Nanobody Mutations Against a YoeB-Family Toxin, Worked as Problems

The target is the putative mRNA interferase YoeB from Flammeovirga; the sequence shown may be one domain of it.

Target sequence: MNFKTTATFDKGYKILKKKNRKSDMDKIKELIQDISINGLLCCKGSPEALKNNLSGYYSRRINKKDRLVYYVDGDDIYLYSCFGHY

Starting nanobody, the first baseline, numbered sequentially along the chain: EVQLVESGGGLVQPGGSLRLSCVGSGRIDFSYYMGWYRQAPGQEPEFLARISGFGNTKYADSVKGRFTISRDLAKSTVYLQMDYLKPEDTAVYYCNAYDVLDKEDAWGQGTQVTVSS

Predicted complex (target, then binder):
């Protein structure tokens, strides 16, 4: 299993880094590790499968406003977004 | 910022083995891909192997089956086991760390490997 990022994720992560939001960046790492250990829908960050126009995507809570959104393609997990709420 | 120090290079006979180590300063966690490259004089660097924070590996065809990459996350260390060495493997070997989240590279200064009969 590999983790990859999208341009949308990269832009959001850069904003978190520029604003020194270390706790949010640490949470993102914690969630990624949890996905690797426990799969797409368990356990940390209230994981859920998204619906409608985001079907095939998953989310986990980073903080009150921001979600980690991700999807699977083959053996890769793509980190789609980490800034904002869908 | 991450700094990398390679060790384990030296002179070895054809058919011999060496194990390279690369120790990182600071915290090298699962968000880093660690890898090895080599460069002979007058040539461009050649990718050899990489390992993700979760143990996924990739090898160049030229070394597949002879070289093995591994890592120890607790020690911030990556290893390259090189078996069945050939004179063509003579080069300076470089360790690389790439943070997938921050998109930042770090490179070691290199360690010389010489395979000579």
């Amino acid at each position: 299993m590999n983790f990859k990022t999208t341009a949308t994720f990269d832009k959001g992560y850069k904003i978190l880094k520029k604003k020194n939001r270390k706790s949010d960046m640490d949470k993102i790492k914690e969630l990624i590790q949890d996905i690797s250990i426990n799969g797409l829908l368990c356990c940390k960050g209230s994981p859920e499968a998204l619906k409608n126009n985001l079907s095939g995507y998953y989310s986990r809570r980073i903080n009150k406003k921001d979600r980690l959104v991700y999807y699977v393609d083959g053996d890769d997990i793509y980190l789609y977004s980490c800034f904002g709420h869908y | 910022e991450v700094q990398l120090v390679e060790s384990g290079g030296g002179l070895v006979q054809p058919g011999g083995s060496l194990r390279l180590s690369c120790v990182g300063s600071g915290r090298i966690d699962f968000s880093y891909y660690m890898g090895w490259y080599r460069q002979a004089p007058g040539q461009e660097p050649e990718f050899l192997a990489r390992i993700s924070g979760f143990g996924n590996t990739k090898y160049a065809d030229s070394v597949k089956g002879r070289f093995t990459i591994s890592r120890d996350l607790a020690k911030s260390t990556v290893y390259l086991q090189m078996d069945y060495l050939k004179p063509e493997d003579t080069a300076v070997y470089y360790c690389n760390a790439y943070d997938v989240l921050d998109k930042e590279d770090a490179w070691g200064q290199g360690t010389q490997v010489t395979v000579s009969s």

Structures and binding effects here are all computed, not measured, so experiments may disagree with them.

1. Problem: Take three mutations together, Phe30 to Thr in CDR1, and Phe54 to Tyr and Asn56 to Lys in CDR2. In the baseline, Phe30 rests against the target's Lys29, Ile32 and Gln33, Phe54 against its Phe3 and Ser36, and Asn56 against its Asn2. Is this triple change deleterious to binding of the target?
Solution: Yes, the prediction is deleterious, and the baseline stays as it is. The model settles on no dependable placement for the new side chains, so there are no new contacts to read. One likely factor is that Thr30 is small and polar where a large hydrophobic ring had met Ile32, but the three mutations cannot be separated here.

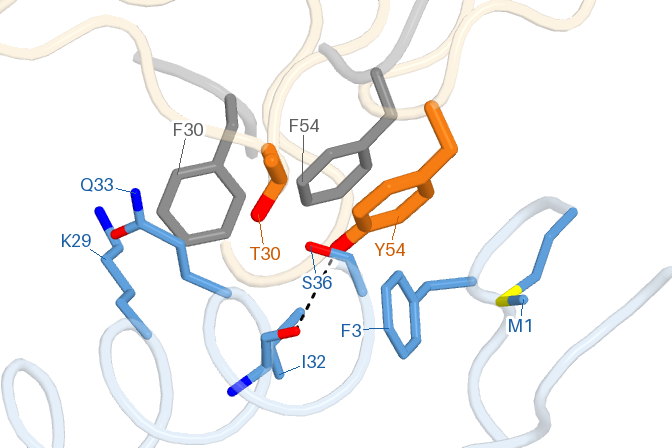
Phe54 to Tyr and Phe30 to Thr, with the old side chains in gray, the new ones in orange and the target's Met1, Phe3, Lys29, Ile32, Gln33 and Ser36 in blue. Here and below, any dashes link polar atoms that lie close in one sampled model; the discussion ignores those that don't recur across predictions.

2. Problem: Asn56, in CDR2, touches the target's Asn2. Now a single mutation, Asn56 to Arg, puts a long, positively charged side chain there. How does it look for binding?
Solution: Unremarkable, with predicted binding about unchanged, so the baseline is kept. Yet the contacts do change. Arg56 reaches the target's Met1, Asn2 and Asp75, forming a salt bridge with Asp75, and the binder's Tyr33 now meets Asn2 as well. The opposite charges explain the new bridge; the contacts don't explain why it brings no predicted gain.

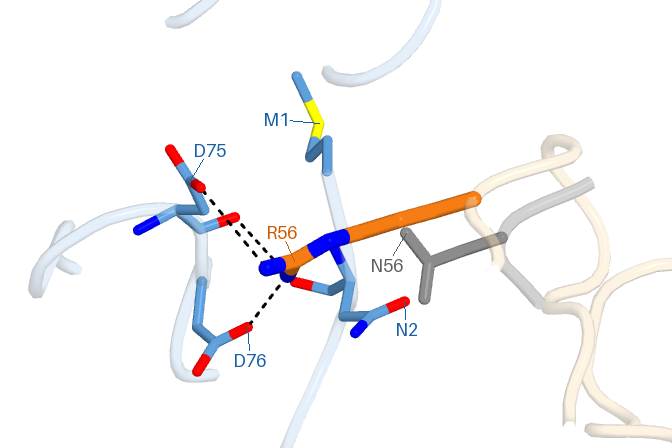
Asn56 to Arg, drawn with the target's Met1, Asn2, Asp75 and Asp76.

3. Problem: Lys103, in CDR3, hydrogen-bonds to the target's Thr5 and forms a salt bridge with its Asp10. Mutate Lys103 to Arg, which keeps the positive charge. True or false: compared with the baseline, this changes binding to the target very little?
Solution: False; binding is predicted to deteriorate, and Lys103 stays. Arg103 has no placement the model is sure of. Since the charge is the same, the difference may lie in Arg's larger, differently shaped end group, which perhaps suits this spot less well in this pose.

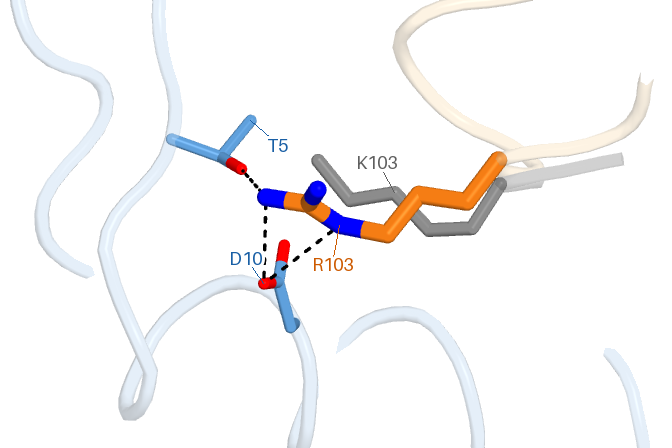
Lys103 to Arg, drawn with the target's Thr5 and Asp10.

4. Problem: This step combines Asn56 to Thr in CDR2 with Leu101 to Tyr and Asp102 to Glu in CDR3. Asn56 touches the target's Asn2. Leu101 sits among the target's Phe9, Tyr13, Lys29 and Ile32, and Asp102 forms a salt bridge with its Lys17. Say whether the combination raises binding.
Solution: It doesn't; the prediction is that it lowers it, and the baseline is unchanged. None of the three new side chains is placed with confidence. Glu102 keeps the negative charge, so lost charge is not an obvious culprit. Tyr101 is bulkier and more polar than Leu, which may fit poorly among those neighbors, though the step does not isolate it.

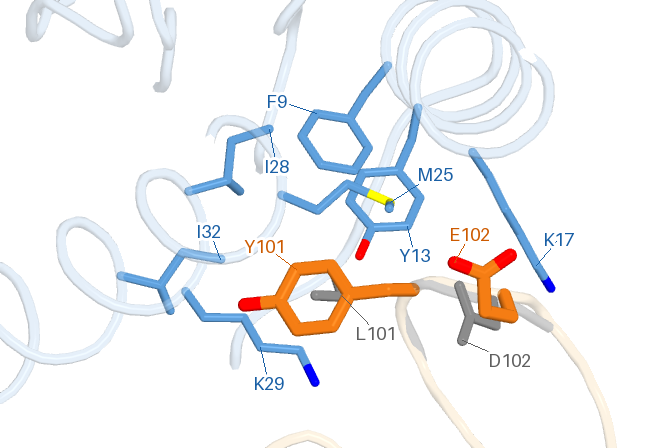
Leu101 to Tyr and Asp102 to Glu, with the variant laid onto the baseline's pose and the target's Phe9, Tyr13, Lys17, Met25, Ile28, Lys29 and Ile32 drawn.

5. Problem: Three mutations again: Asp29 to Arg and Phe30 to Asp in CDR1, and Phe54 to Tyr in CDR2. Asp29 forms a salt bridge with the target's Lys29. Phe30 lies against Lys29, Ile32 and Gln33, and Phe54 against Phe3 and Ser36. How does the triple variant stack up against the baseline on binding?
Solution: Behind it, by prediction, so nothing is carried forward. The modelled positions of the new side chains are too uncertain to interpret. A plausible contributor is charge: Arg29 would bring a positive group toward the target's positive Lys29, where Asp29 had offered an attraction. The shares of the three mutations remain unknown.

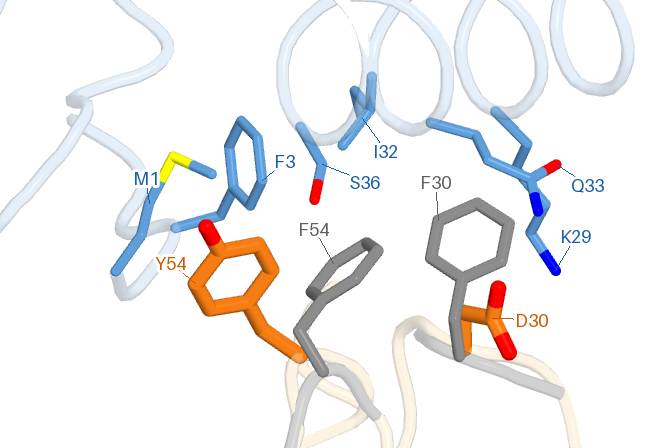
Phe54 to Tyr and Phe30 to Asp, with the variant laid onto the baseline's pose and the target's Met1, Phe3, Lys29, Ile32, Gln33 and Ser36 drawn.

6. Problem: Next come Tyr32 to His in CDR1, and Gly53 to Ser and Asn56 to Ser in CDR2. Tyr32 and Gly53 have no lasting contact with the target, while Asn56 touches its Asn2. Predict the consequence for target engagement.
Solution: Probably stronger engagement. All three mutations enter the baseline. The Ser56 side chain now hydrogen-bonds to the backbone of the target's Met1, as does the binder's Ser52. His32 comes only marginally near Lys29, and Ser53 near Phe3 and Ser36. Phe30 gives up Lys29 and Ile32 for Ser36 and Ile37. The small, polar Ser56 may help through its new bond, but no single mutation can claim the gain.

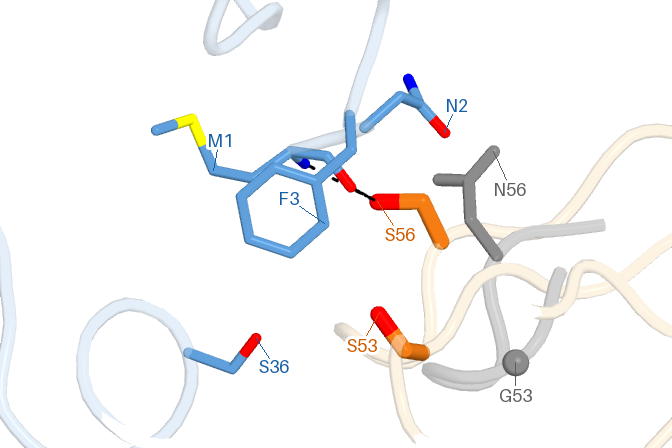
Asn56 to Ser and Gly53 to Ser, drawn with the target's Met1, Asn2, Phe3 and Ser36.

7. Problem: Consider Arg27 to Glu and Asp29 to Tyr in CDR1, with Glu104 to Gln in CDR3. Arg27 pairs with the target's Asp26 but also lies near its Lys29, a like charge. Asp29 touches Lys29 and forms a salt bridge with it, and Glu104 forms one with Lys17. Is this set deleterious to binding of the target?
Solution: No, it is predicted to be about neutral, and the baseline keeps its original residues. Glu27 only just reaches Lys29, Tyr29 still rests on Lys29, and Gln104 makes no lasting contact. The binder's Asp99 also loses its salt bridge with Lys29. Losing several charge pairs at no clear predicted cost suggests that they contribute little here, or that the mutations offset one another.

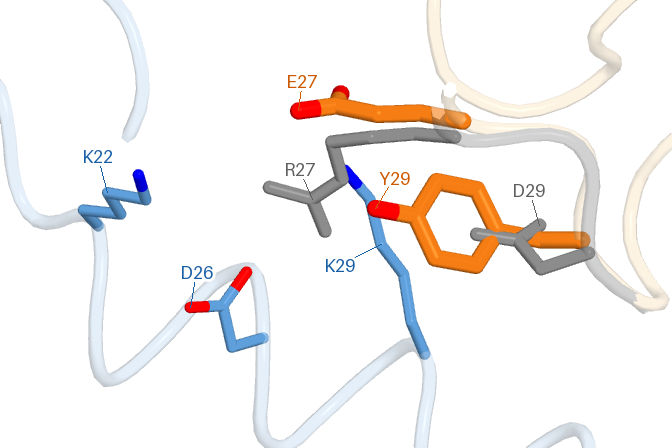
Asp29 to Tyr and Arg27 to Glu, drawn with the target's Lys22, Asp26 and Lys29.

8. Problem: Now Phe30 to Thr in CDR1, Phe54 to Lys in CDR2 and Leu101 to Phe in CDR3. Phe30 currently meets the target's Gln33, Ser36 and Ile37. Phe54 touches Met1, Asn2, Phe3, Ser36 and Ile77, and Leu101 touches Phe9, Tyr13, Lys29 and Ile32. How does the trio look for binding?
Solution: Poor; predicted binding deteriorates by a large margin, and the baseline stands. The model gives no trustworthy position for any of the three replacements. Lys54 sets a charge where a hydrophobic ring had met Met1, Phe3 and Ile77, a likely penalty, but the trio cannot be split into separate effects.

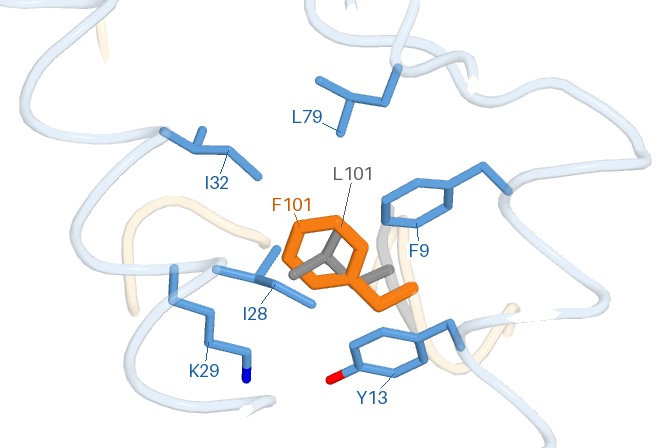
Leu101 to Phe, drawn with the target's Phe9, Tyr13, Ile28, Lys29, Ile32 and Leu79.

9. Problem: Phe30, in CDR1, lies against the target's Gln33, Ser36 and Ile37. A lone mutation, Phe30 to Tyr, keeps the aromatic ring and adds a hydroxyl group. True or false: compared with the baseline, it changes binding to the target very little?
Solution: False; binding is predicted to improve, and Tyr30 joins the baseline. Tyr30 touches the same three target residues as Phe30 did. The contacts therefore don't explain the gain, beyond showing that the added hydroxyl is tolerated.

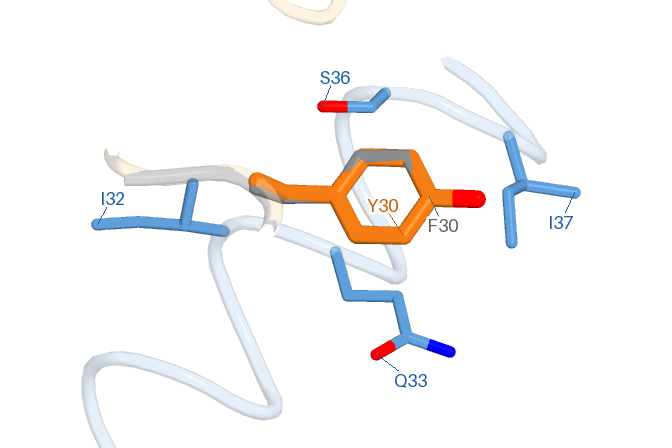
Phe30 to Tyr, drawn with the target's Ile32, Gln33, Ser36 and Ile37.

10. Problem: Return to Lys103 in CDR3, still hydrogen-bonded to the target's Thr5 and paired with its Asp10. The mutation is Lys103 to Phe, alone. Say whether it raises binding.
Solution: It doesn't; it is predicted to lower it greatly, and Lys103 is retained. No reliable placement emerges for Phe103. The probable reason is that an uncharged, hydrophobic ring cannot replace a positive charge facing Asp10 in this pose.

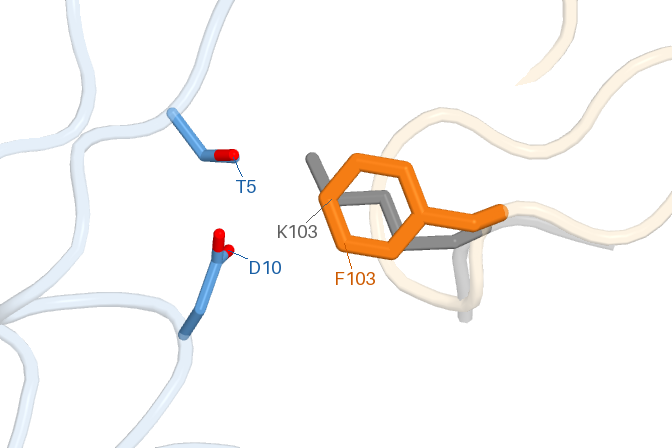
Lys103 to Phe, drawn with the target's Thr5 and Asp10.

11. Problem: Combine Tyr30 to Phe in CDR1, Ser56 to Asn in CDR2 and Val100 to Phe in CDR3. Tyr30 touches the target's Gln33, Ser36 and Ile37, Ser56 hydrogen-bonds to the backbone of Met1, and Val100 touches Phe3. How does this variant stack up against the baseline on binding?
Solution: Behind it, in the prediction, so Tyr30, Ser56 and Val100 remain. Phe30 keeps only Gln33. Asn56 retains the bond to Met1's backbone and also rests on Met1, and Phe100 still meets Phe3. Elsewhere, the binder's Ser31 loses a hydrogen bond to Lys29, Tyr33 its contact with Asn2, and Ser52 its bond to Met1's backbone. These losses may underlie the decline, but which mutation causes them is not resolved.

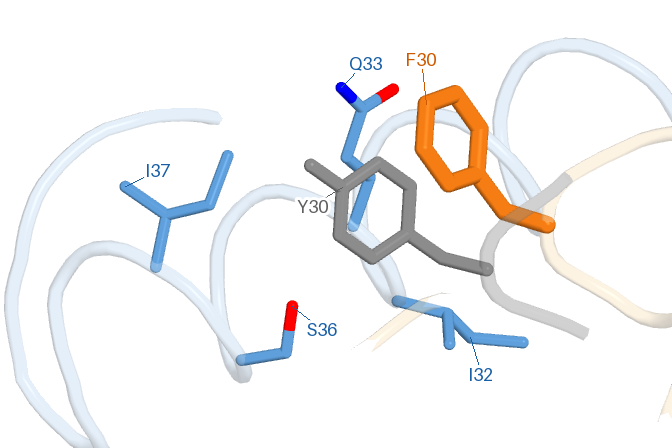
Tyr30 to Phe, drawn with the target's Ile32, Gln33, Ser36 and Ile37.

12. Problem: Phe54, in CDR2, touches the target's Met1, Asn2, Phe3, Ser36 and Ile77. Mutate it, alone, to Leu. Predict the consequence for target engagement.
Solution: Probably no real change in engagement, and Phe54 is kept. Leu54 holds on to Met1, Phe3 and Ser36 but gives up Asn2 and Ile77. A smaller hydrophobic side chain seems to serve nearly as well here, so an aromatic ring may not be essential.

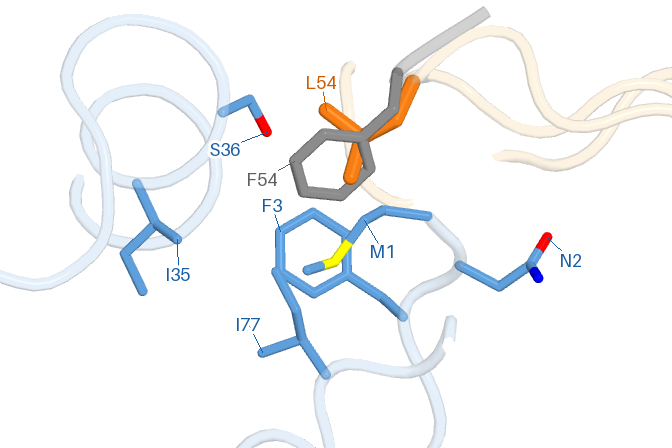
Phe54 to Leu, drawn with the target's Met1, Asn2, Phe3, Ile35, Ser36 and Ile77.

13. Problem: This step joins Tyr30 to Leu and Ser31 to Phe in CDR1 with Lys103 to Arg in CDR3. Tyr30 touches the target's Gln33, Ser36 and Ile37, Ser31 hydrogen-bonds to Lys29, and Lys103 has its links to Thr5 and Asp10. Is the combination deleterious to binding of the target?
Solution: No; it is predicted to be advantageous, and all three mutations are carried forward. The whole pose shifts. Leu30 now rests on the target's Asp26, Lys29 and Glu30, and the backbone of Phe31 hydrogen-bonds to Gln33. His32 gains Phe3 and Gln33, and Ser53 gains a hydrogen bond to Gln33. In exchange, Asp29 loses its bridge to Lys29, Tyr33 loses its contacts with Asn2 and Phe3, and Arg103 has no lasting contact. The new CDR1 contacts may outweigh those losses, but the shift prevents crediting any one mutation.

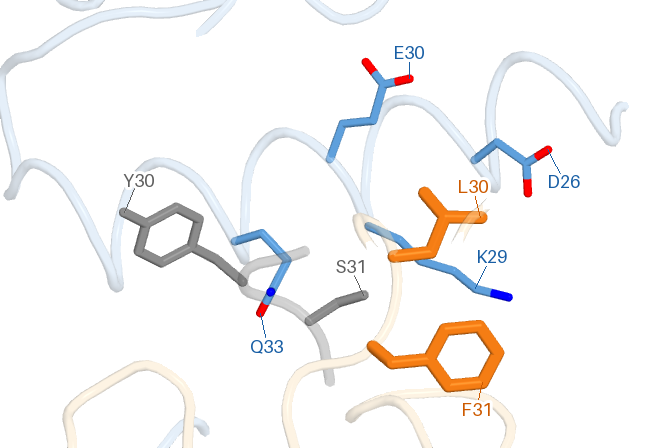
Tyr30 to Leu and Ser31 to Phe, with the earlier binder laid onto the new pose and the target's Asp26, Lys29, Glu30 and Gln33 drawn.

14. Problem: Val100, in CDR3, touches the target's Phe3. Val100 to Phe was part of an earlier trio; here it is tried alone. How does it look for binding?
Solution: Promising: binding is predicted to improve, and Phe100 enters the baseline. Phe100 meets both Phe3 and Ile32 of the target, and the neighboring Leu101 gains Lys29. Some CDR1 contacts go: Leu30 with Glu30, and the hydrogen bonds of Phe31 and His32 to Gln33. The likely reason for the gain is the larger hydrophobic surface set against Phe3 and Ile32.

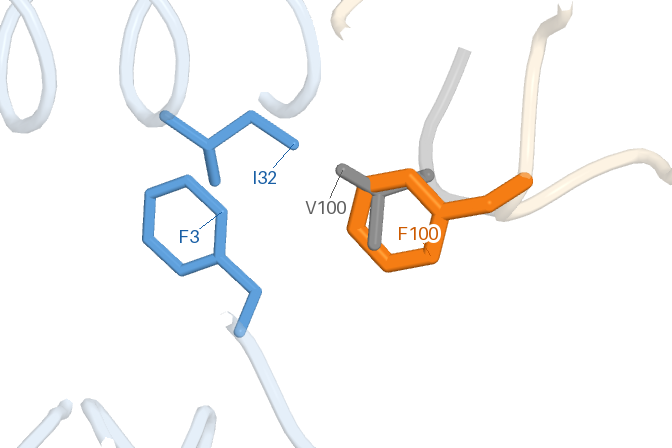
Val100 to Phe, drawn with the target's Phe3 and Ile32.

15. Problem: Phe31, in CDR1, now has only a marginal contact with the target's Gln33. Mutate Phe31 to Tyr, alone. True or false: compared with the baseline, this changes binding to the target very little?
Solution: False; binding is predicted to improve, and Tyr31 is carried forward. Its own contact with Gln33 is as slight as before. The only listed gain is elsewhere, where the binder's Leu101 now also meets Ile32. That does not really account for the result. Tyr's hydroxyl may simply suit an exposed position better than a bare ring does.

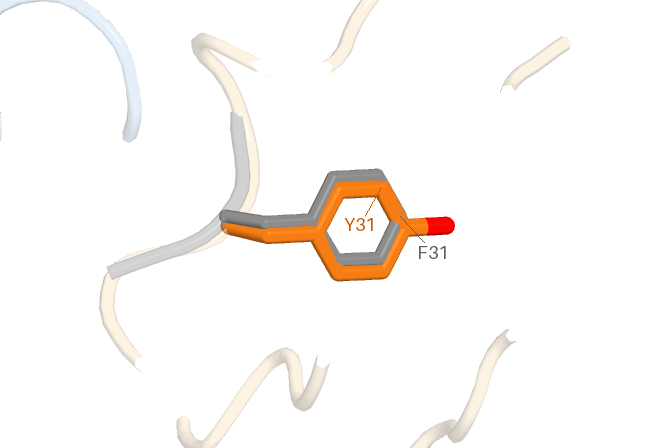
Phe31 to Tyr, where no target residue is close enough to be drawn.

16. Problem: The side chain of Ser56, in CDR2, hydrogen-bonds to the backbone of the target's Met1. Ser56 to Gly, a single mutation, removes that side chain. Say whether it raises binding.
Solution: It doesn't; it is predicted to lower it, so Ser56 stays. Gly56 has no lasting contact with the target, and Leu101 loses Ile32 too. The simplest inference is that Gly has no side chain with which to make the hydrogen bond.

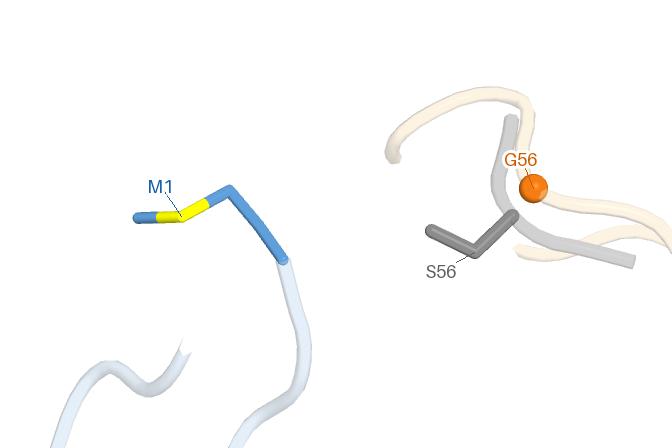
Ser56 to Gly, drawn with the target's Met1.

17. Problem: Phe54 comes up again, touching the target's Met1, Asn2, Phe3, Ser36 and Ile77. This time the mutation is Phe54 to Trp, a larger aromatic. How does the variant stack up against the baseline on binding?
Solution: Far behind it, by prediction, and Phe54 is kept. Trp54 still touches Met1, Asn2, Phe3 and Ser36, and even hydrogen-bonds to Met1's backbone. But Ser56 loses its own bond to that backbone, and His32 trades Phe3 for Lys29. Trp's extra bulk may disturb its neighbors, although the contacts alone don't explain so large a drop.

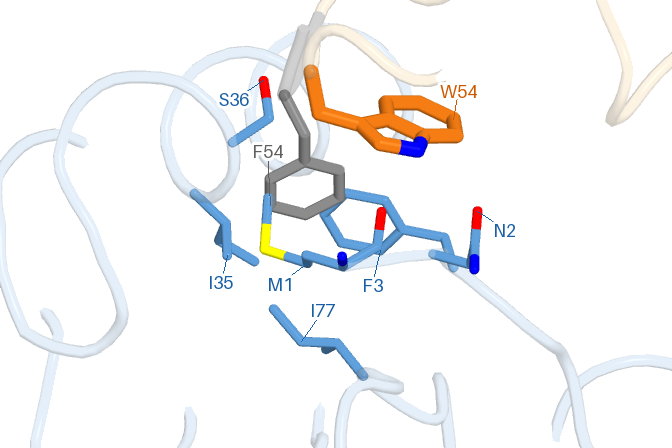
Phe54 to Trp, drawn with the target's Met1, Asn2, Phe3, Ile35, Ser36 and Ile77.

18. Problem: Leu101, in CDR3, sits against the target's Phe9, Tyr13, Lys29 and Ile32. Leu101 to Phe appeared earlier in a trio; here it stands alone. Predict the consequence for target engagement.
Solution: Probably much weaker engagement, and Leu101 remains. The model cannot place Phe101 dependably. Phe is as hydrophobic as the site would seem to ask, so its larger, flat ring is the more likely problem.

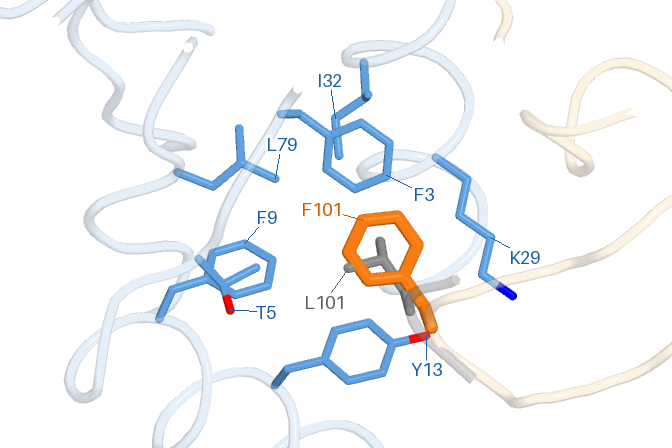
Leu101 to Phe, drawn with the target's Phe3, Thr5, Phe9, Tyr13, Lys29, Ile32 and Leu79.

19. Problem: Leu101 once more, with the same four target neighbors. The mutation is Leu101 to Asn, close to Leu in size but polar. Is it deleterious to binding of the target?
Solution: Yes, strongly deleterious by prediction, and Leu101 is kept. Asn101 has no firm modelled position. Here size is roughly preserved and hydrophobic character is lost, which probably costs the contacts with Phe9, Tyr13 and Ile32.

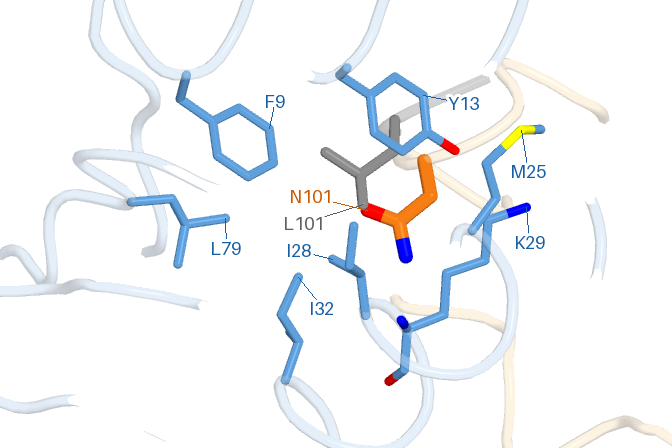
Leu101 to Asn, with the variant laid onto the baseline's pose and the target's Phe9, Tyr13, Met25, Ile28, Lys29, Ile32 and Leu79 drawn.

The best design overall is the baseline left standing after the last step. It differs from the start by Leu30, Tyr31, His32, Ser53, Ser56, Phe100 and Arg103, and is predicted to bind far better than the start.

Best design: EVQLVESGGGLVQPGGSLRLSCVGSGRIDLYHYMGWYRQAPGQEPEFLARISSFGSTKYADSVKGRFTISRDLAKSTVYLQMDYLKPEDTAVYYCNAYDFLDREDAWGQGTQVTVSS

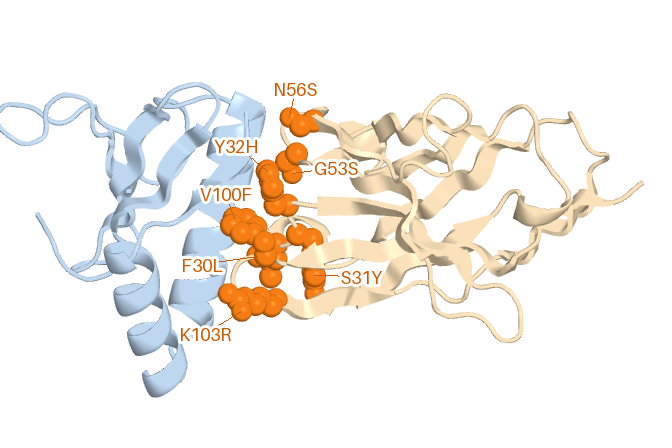
The whole complex, with the target in pale blue, the binder in pale orange and the side chains that differ from the start as orange spheres.

What does this target want from a binder? The predictions favor a hydrophobic core in CDR3. Position 101 should stay Leu, among the target's Phe9, Tyr13, Lys29 and Ile32: Phe and Asn each fail badly alone, and Tyr fails in company. Position 100 rewards a large hydrophobic side chain, since Phe beside Phe3 and Ile32 beats Val when tested alone.

In CDR2, position 54 wants a mid-sized hydrophobic residue facing Met1, Phe3 and Ser36. Phe and Leu are about equal, Trp is far worse, and Tyr and Lys appear only in losing combinations. Position 56 favors a small side chain that can hydrogen-bond to Met1's backbone. Ser does this, and removing it with Gly costs predicted binding.

CDR1 is less settled. Position 30 accepts Phe, Tyr or Leu, depending on the pose, while Thr and Asp appear only in losing sets. Tyr at 31 is favored over Phe, for reasons the contacts leave open.

Charge needs care. The target's Lys17 and Lys29 favor acidic partners, and in the best design Asp102 pairs with both and Asp99 with Lys29. Yet one set of mutations that gave up several charge pairs was about neutral, so not every salt bridge appears to matter. At position 103, Lys was favored over Arg and Phe in the earlier pose, but Arg is accepted in the shifted one. Avoid, then, oversized or polar side chains at 101, extra bulk at 54, and a bare Gly at 56, and judge each mutation in the pose where it will actually sit.